User: The target is a VWFC domain-containing protein from Steinernema: MNVLIPLFFAVLVSAQAERSYLPGSWSAWTNVCTDVCGLCGTTVRIRRCLAGTCVGDVREDTKERCGPELCPFPRRTCCGSAKPGREGKHIVCVEPANA

The starting antibody Fv, with its heavy chain (HC) and light chain (LC) each numbered sequentially: VH: EVQLQESGPSLVKPSQTLSLTCSVTGDSITRDKWSWIRKFPGNKLEYMGYISPDGDTYYHPSLKSRISITRDTSKNQHYLQLSSVTTEDTATYYCANLDKDYWGEGTLVTVSA VL: DIVLTQSPATLSVTPGDSVSLSCRASQSVDLLLHWYQQKSHESPRLLIKYVFILESGIPSRFSGSGSGTDFTLSINSVETEDFGMYFCQQAHGTTLTFGGGTKLEIK

The two are predicted to dock like this:
């Protein structure tokens, strides 16, 4: 009986420590574009802590532009230096080459 | 510390042009979208429009021919003009940067004969 | 324009109650749905961005949920400073629109 006390104490300490530091469970990242058209938006990626204590950010703002579809009237068709251009069979907002 | 302050007349007669100034301190107006929003009696909010960093504007279609948003980058100010006002334009007017959650204190404008 | 319908229009509660505020969009707004608080004589304040991302400095008793067209702002254990107007706002359409608001008031 006493030979297991050190093991039992180590198990209790480990259980206490694990409860104090339960790892979080993150959702997958989801990409969100801050504007739906004109190449006016940038990509933000977001996630949620599903369980436990999560370490890290729920949100990351990127500089990657997104939302290349042409904006409908009354908005300007494309933002900034972007202009209508072909991408495959679709007309979307693109940055001019060597712009 | 960024601060936005609306200024202009608090009383405007029908058919006149409402003109408001947003003075911005602590940040440059050339780098962000700057918006006007108004709150009607009864707590309804209406997004009016913006001016973008490159000077382009967007206006809510319901205001299209009556609204103008301009700026003076040397004074770090942007402006709202709303022409041909009626009593239905009575509201508290806010300037804002919605991306950064900056808001002015708001200014009540009453349109009354 | 995308119409945001908030319900109820008024919600009377006692501090300590937990509440849910509804926002329904006339068409999908993806995750571009945000929540603002406006107390009497104050400017609006952003609470939640992208449906469920709490803004810095906002108490954890606030949370958001939903997707597509149906969204909820929840307040666990309402505090006296929480009374005021709550607005949802969408940034998906060609113009930004606000909901009609929910007034949270003391019973």
């Amino acid at each position: 009986m006493n030979v297991l006390i050190p093991l039992f104490f180590a198990v209790l300490v480990s259980a206490q420590a694990e409860r104090s530091y339960l790892p979080g469970s993150w959702s997958a990242w989801t990409n969100v574009c801050t504007d739906v058209c004109g190449l006016c938006g940038t990509t933000v990626r977001i996630r949620r802590c599903l369980a436990g204590t999560c370490v890290g950010d729920v949100r990351e703002d990127t500089k990657e532009r997104c939302g290349p579809e042409l904006c409908p009237f009354p908005r300007r068709t494309c933002c900034g230096s972007a202009k209508p251009g072909r991408e495959g069979k679709h007309i979307v907002c693109v940055e001019p080459a060597n712009a | 510390e960024v601060q936005l302050q609306e200024s202009g007349p608090s009383l405007v007669k029908p058919s006149q042009t409402l003109s408001l100034t947003c003075s911005v301190t602590g940040d440059s107006i050339t780098r962000d979208k700057w918006s006007w929003i108004r709150k009607f009696p009864g707590n309804k909010l209406e997004y009016m429009g913006y001016i973008s960093p490159d000077g382009d504007t967007y206006y809510h279609p319901s205001l299209k021919s009556r609204i103008s948003i301009t700026r003076d980058t040397s004074k770090n100010q942007h402006y709202l003009q709303l022409s041909s006002v009626t009593t239905e334009d009575t509201a508290t007017y806010y300037c804002a940067n919605l991306d950064k959650d900056y808001w002015g204190e708001g200014t009540l404008v009453t349109v009354s004969a | 324009d995308i119409v945001l319908t908030q319900s109820p229009a008024t919600l009377s509660v006692t501090p300590g109650d937990s509440v849910s505020l509804s926002c329904r969009a006339s068409q999908s707004v993806d995750l571009l749905l945000h929540w603002y608080q406006q107390k009497s004589h104050e400017s609006p304040r952003l609470l939640i961005k992208y449906v469920f991302i709490l803004e810095s400095g906002i108490p954890s008793r606030f949370s958001g949920s939903g997707s597509g067209t149906d969204f909820t702002l929840s307040i666990n254990s309402v505090e006296t400073e929480d009374f005021g107007m709550y607005f949802c706002q969408q940034a998906h359409g060609t113009t930004l629109t606000f909901g009609g608001g929910t007034k949270l008031e003391i019973k």

All structures and shifts in binding here come from computation, not measurement.

What does lysine in place of LC Thr94 do?

Advisor: It is predicted to be strongly deleterious. Thr94 rests against target Pro72, whereas the lysine candidate has no reliable binding arrangement. A long, positive side chain may be unwelcome so near target Arg75.

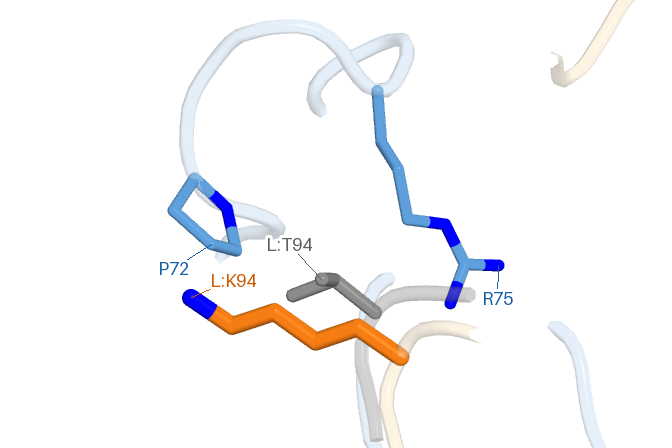
Lysine in place of LC Thr94 near target Pro72 and Arg75, with the old side chain gray, the new one orange and target residues blue. Here and below, any dashes link polar atoms that lie close in one sampled model; the text counts only contacts that most of the models share.

User: And tryptophan in place of LC Tyr50?

Advisor: Predicted affinity is much higher, and this candidate becomes the template for further changes. Tryptophan keeps tyrosine's contacts with target Val32, Val44 and Ile46 and also reaches Arg59. Its broader ring probably covers this hydrophobic patch more fully. Elsewhere, LC Thr94 shifts from target Pro72 to Arg75, and LC Leu32 and Ile53 lose some packing.

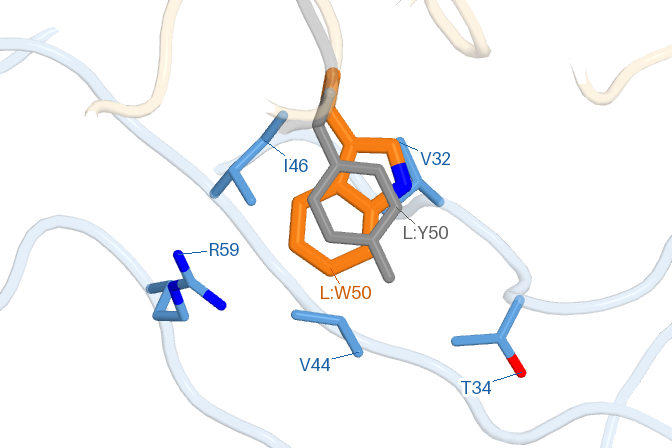
Tryptophan in place of LC Tyr50, with target Val32, Val44, Ile46 and Arg59.

User: What about tyrosine in place of LC Leu32, with aspartate in place of LC Ile53?

Advisor: This is expected to be a weaker binder, so the template stays. Where leucine only grazes the target, tyrosine packs against Val36 and hydrogen-bonds to the Cys33 backbone. Aspartate trades isoleucine's contact with target Val58 for a salt bridge to Arg59, which LC Trp50 stops touching. The new polar bonds may not repay the cost of shedding water.

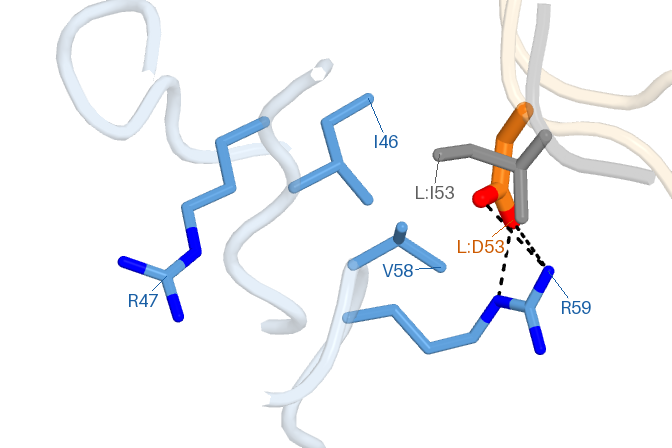
Aspartate in place of LC Ile53, with target Ile46, Val58 and Arg59.

User: How about tyrosine in place of LC Phe52 and valine in place of LC Ile53?

Advisor: The pair is predicted to boost binding, and both enter the template. Tyrosine lies against target Ile46, Arg47 and Arg48 just as phenylalanine does, while the smaller valine keeps Ile46 and gives up Val58. These contacts don't explain the gain.

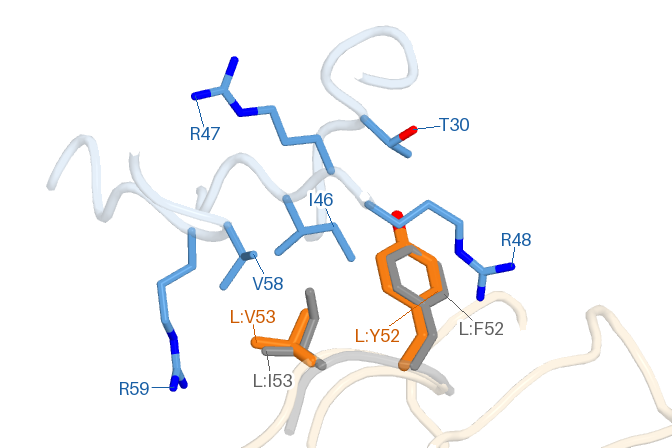
Tyrosine in place of LC Phe52 and valine in place of LC Ile53, with target Ile46, Arg47, Arg48 and Val58.

User: Asparagine in place of HC Asp56, plus phenylalanine in place of LC Leu32?

Advisor: Predicted affinity is far lower, and the candidate cannot be placed on the target with confidence. Asparagine lacks the charge that pairs Asp56 with target Arg76, and phenylalanine adds bulk where leucine brushes target Val32, Cys33 and Val36. Either change could be responsible.

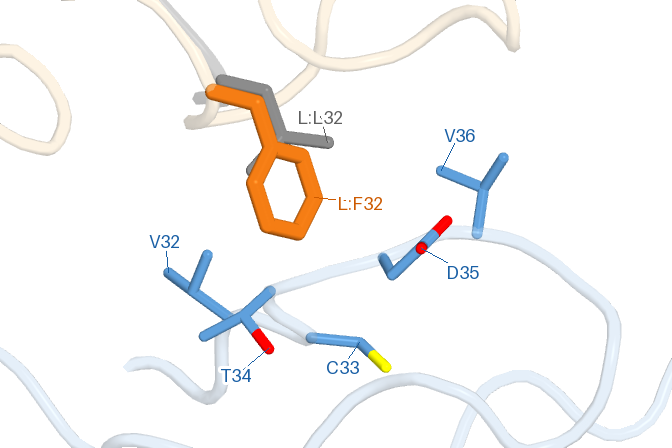
Phenylalanine in place of LC Leu32, overlaid on the template's pose beside target Val32, Cys33 and Val36.

User: What happens with alanine in place of LC Trp50 and tyrosine in place of LC His92?

Advisor: Together they are predicted to diminish binding sharply, leaving no dependable pose. His92 touches target Val36, while Trp50 spans target Val32, Val44, Ile46 and Arg59. Alanine's methyl group cannot cover that surface, making it the likelier cause, though it isn't tested alone.

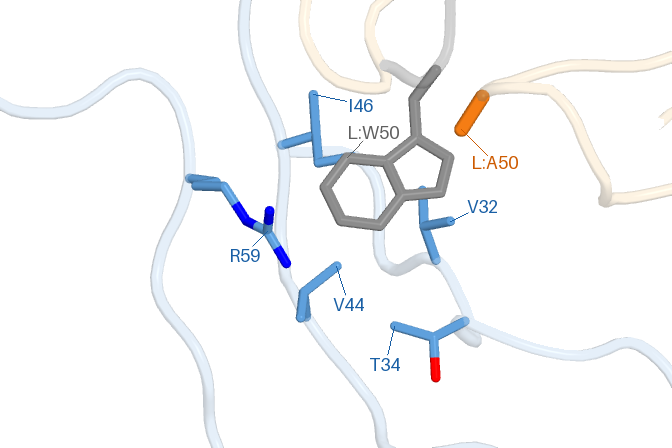
Alanine in place of LC Trp50, with target Val32, Val44, Ile46 and Arg59.

User: And leucine in place of HC Tyr58, valine in place of LC Tyr52 and serine in place of LC Glu55?

Advisor: This candidate is expected to be a much weaker binder, with its position unresolved. It removes the ring lying on target Pro74 and Arg75, the ring on target Ile46, Arg47 and Arg48, and the salt bridge to target Arg59. Their effects can't be separated here.

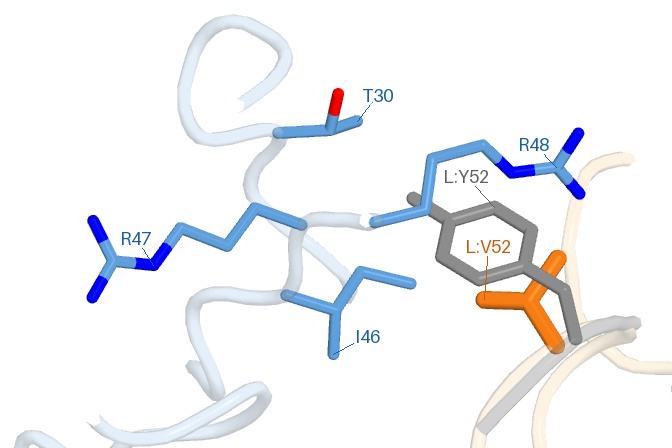
Valine in place of LC Tyr52, overlaid on the template's pose near target Ile46, Arg47 and Arg48.

User: What about glutamate in place of HC Asp54, leucine in place of HC Tyr58 and tyrosine in place of LC His92?

Advisor: The combination is predicted to be beneficial and becomes the template. Aspartate forms a salt bridge with target Arg76; the longer glutamate instead packs against Arg76 and Gly80 and hydrogen-bonds to the Gly80 backbone. Leucine retains target Pro74 and Arg75, and tyrosine retains target Val36. HC Lys33 also regains a salt bridge with target Asp35, though it sits near the like-charged Arg75. No single change can take the credit.

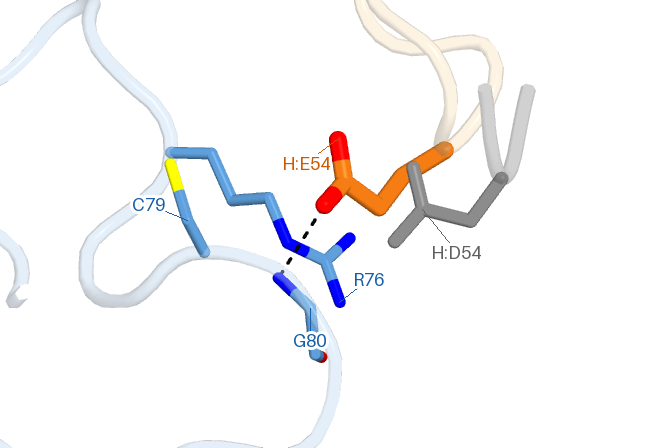
Glutamate in place of HC Asp54, with target Arg76, Cys79 and Gly80.

User: Phenylalanine in place of LC Tyr92?

Advisor: That is predicted to be neutral, so tyrosine stays. Both rings pack against target Val36, suggesting the hydroxyl adds little.

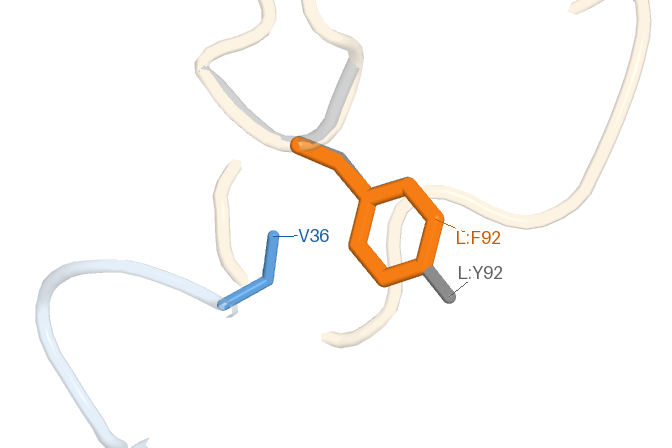
Phenylalanine in place of LC Tyr92, beside target Val36.

User: How do isoleucine in place of HC Leu58 and asparagine in place of LC Tyr52 fare?

Advisor: Predicted affinity is lower. Isoleucine keeps leucine's contacts with target Pro74 and Arg75, but asparagine merely skims target Ile46 and Arg48 and loses Arg47. The missing aromatic surface is the more plausible cause.

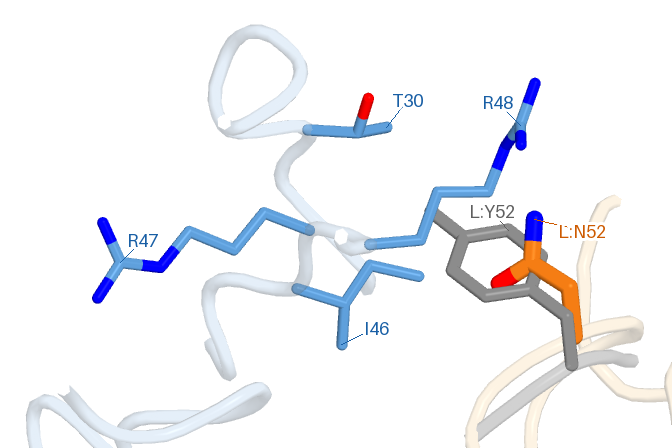
Asparagine in place of LC Tyr52, with target Ile46, Arg47 and Arg48.

User: And serine in place of LC Leu31?

Advisor: This change alone is predicted to diminish binding greatly, and no trustworthy complex emerges. Leucine packs against target Val32, a hydrophobic contact that small, polar serine probably cannot replace.

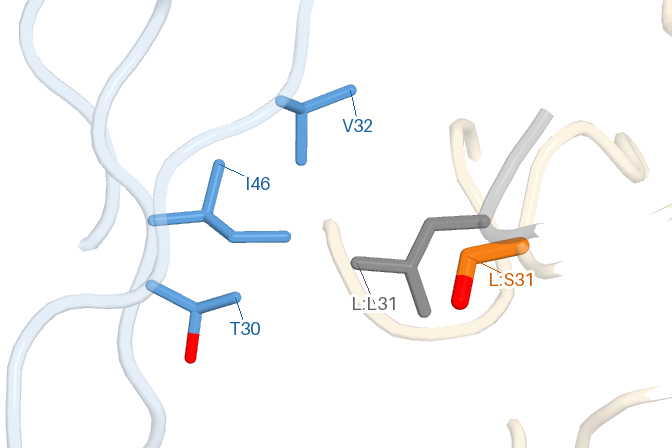
Serine in place of LC Leu31, overlaid on the template's pose near target Thr30, Val32 and Ile46.

User: What about tryptophan in place of LC Leu31, with glutamate in place of LC Tyr52?

Advisor: The pair is predicted to be highly deleterious, with no convincing fit to the target. Tryptophan may be too bulky for leucine's spot on target Val32, and glutamate replaces the ring on target Ile46, Arg47 and Arg48 with a charge. Either could account for it.

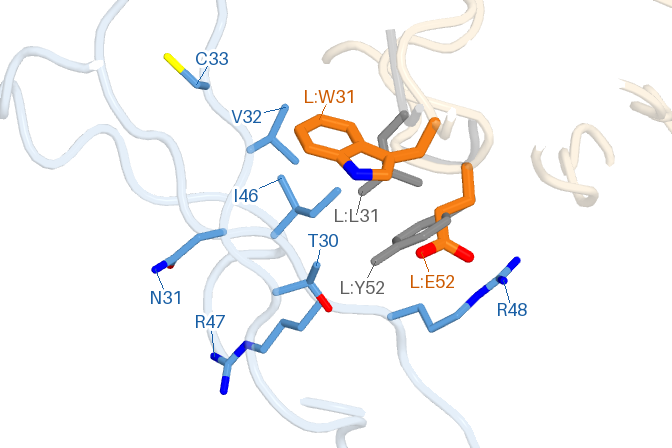
Tryptophan in place of LC Leu31 and glutamate in place of LC Tyr52, overlaid on the template's pose near target Val32, Ile46 and Arg48.

User: On the HC, what about glutamate in place of Lys33, tryptophan in place of Asp56 and phenylalanine in place of Leu58?

Advisor: A far weaker binder is expected, and it docks differently. In the template, these positions meet target Asp35, Pro74, Arg75 and Arg76. Now glutamate hydrogen-bonds to target Tyr21, tryptophan lies on target Arg19, Ser20 and Tyr21, and phenylalanine grazes target Leu50. Charge reversal beside target Asp35 may contribute, as may the added bulk.

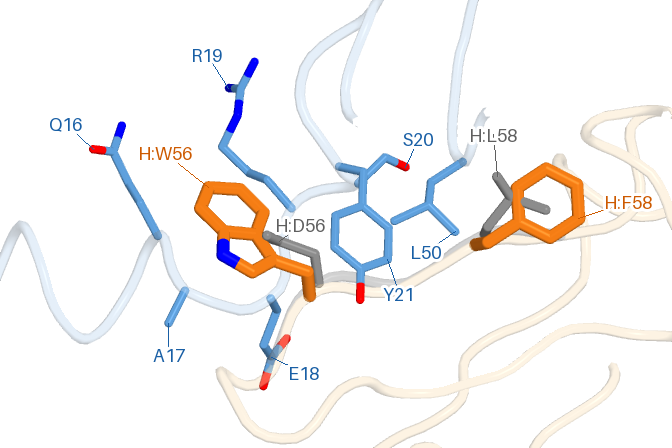
Tryptophan in place of HC Asp56 and phenylalanine in place of HC Leu58, with the template overlaid on the new pose near target Arg19, Ser20, Tyr21 and Leu50.

User: Phenylalanine in place of LC Tyr52?

Advisor: Predicted affinity is essentially unchanged, and the template stands. Either ring contacts target Ile46, Arg47 and Arg48. This hints that the earlier gain from LC Tyr52 and Val53 owes more to the valine.

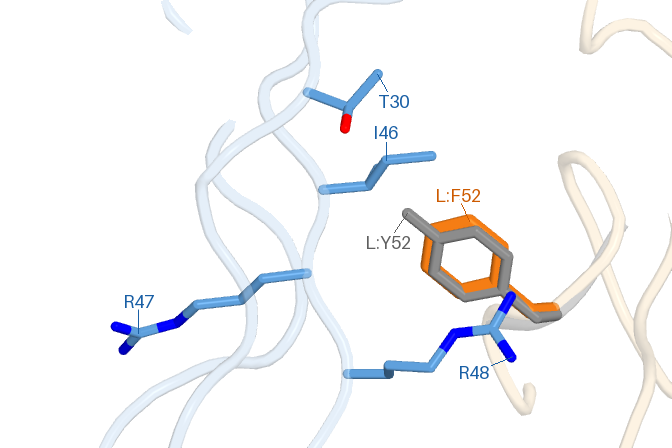
Phenylalanine in place of LC Tyr52, with target Ile46, Arg47 and Arg48.

User: And tryptophan in place of HC Leu58?

Advisor: It is predicted to be severely deleterious. Tryptophan keeps target Arg75 but loses Pro74. HC Lys33 also loses its salt bridge to target Asp35, and HC Glu54 its packing on target Arg76, so the large ring may be displacing the surrounding loops.

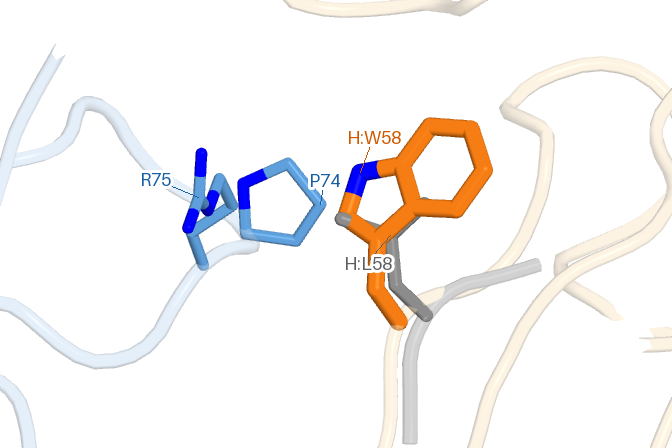
Tryptophan in place of HC Leu58, with target Pro74 and Arg75.

User: What about phenylalanine in place of HC Asp56, aspartate in place of LC Glu55 and methionine in place of LC Tyr92?

Advisor: The set is predicted to be roughly neutral and is not carried forward. Phenylalanine swaps the salt bridge with target Arg76 for packing on Arg75 and Arg76, the shorter aspartate loses target Arg59, and methionine still touches target Val36. HC Lys33's bridge to target Asp35 also goes. These salt bridges seem dispensable, although new packing may offset their loss.

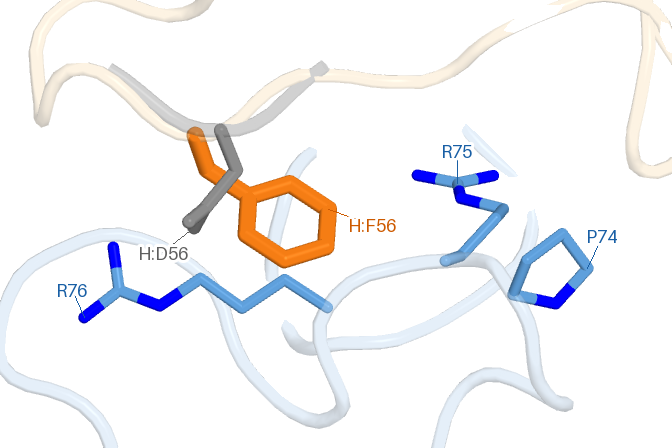
Phenylalanine in place of HC Asp56, with target Pro74, Arg75 and Arg76.

User: Which design is best overall?

Advisor: The template with HC Glu54 and Leu58 and LC Trp50, Tyr52, Val53 and Tyr92. Its predicted affinity is much higher than the starting design's, and its interface is modelled with confidence.

Its sequence is: VH: EVQLQESGPSLVKPSQTLSLTCSVTGDSITRDKWSWIRKFPGNKLEYMGYISPEGDTLYHPSLKSRISITRDTSKNQHYLQLSSVTTEDTATYYCANLDKDYWGEGTLVTVSA VL: DIVLTQSPATLSVTPGDSVSLSCRASQSVDLLLHWYQQKSHESPRLLIKWVYVLESGIPSRFSGSGSGTDFTLSINSVETEDFGMYFCQQAYGTTLTFGGGTKLEIK

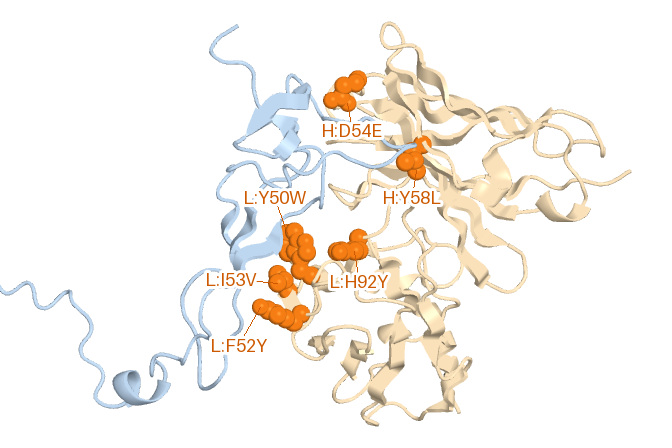
The final complex, with the target pale blue, the binder pale orange and side chains that differ from the start as orange spheres.

User: What does this target want from a binder?

Advisor: The predictions favor hydrophobic cover over target Val32, Val44 and Ile46: tryptophan at LC 50, leucine at LC 31, either aromatic ring tried at LC 52, and probably valine at LC 53. LC 92 appears flexible, with tyrosine, phenylalanine or methionine meeting target Val36.

Along the target's Pro74 to Gly80 loop, they favor leucine or tyrosine at HC 58 and, as part of a combination, glutamate at HC 54. Individual salt bridges seem to matter less than well-fitted packing.

The clearest things to avoid are serine at LC 31, lysine at LC 94 and tryptophan at HC 58. Removing the ring at LC 50 or 52 also looks unfavorable, though that evidence comes only from combined changes.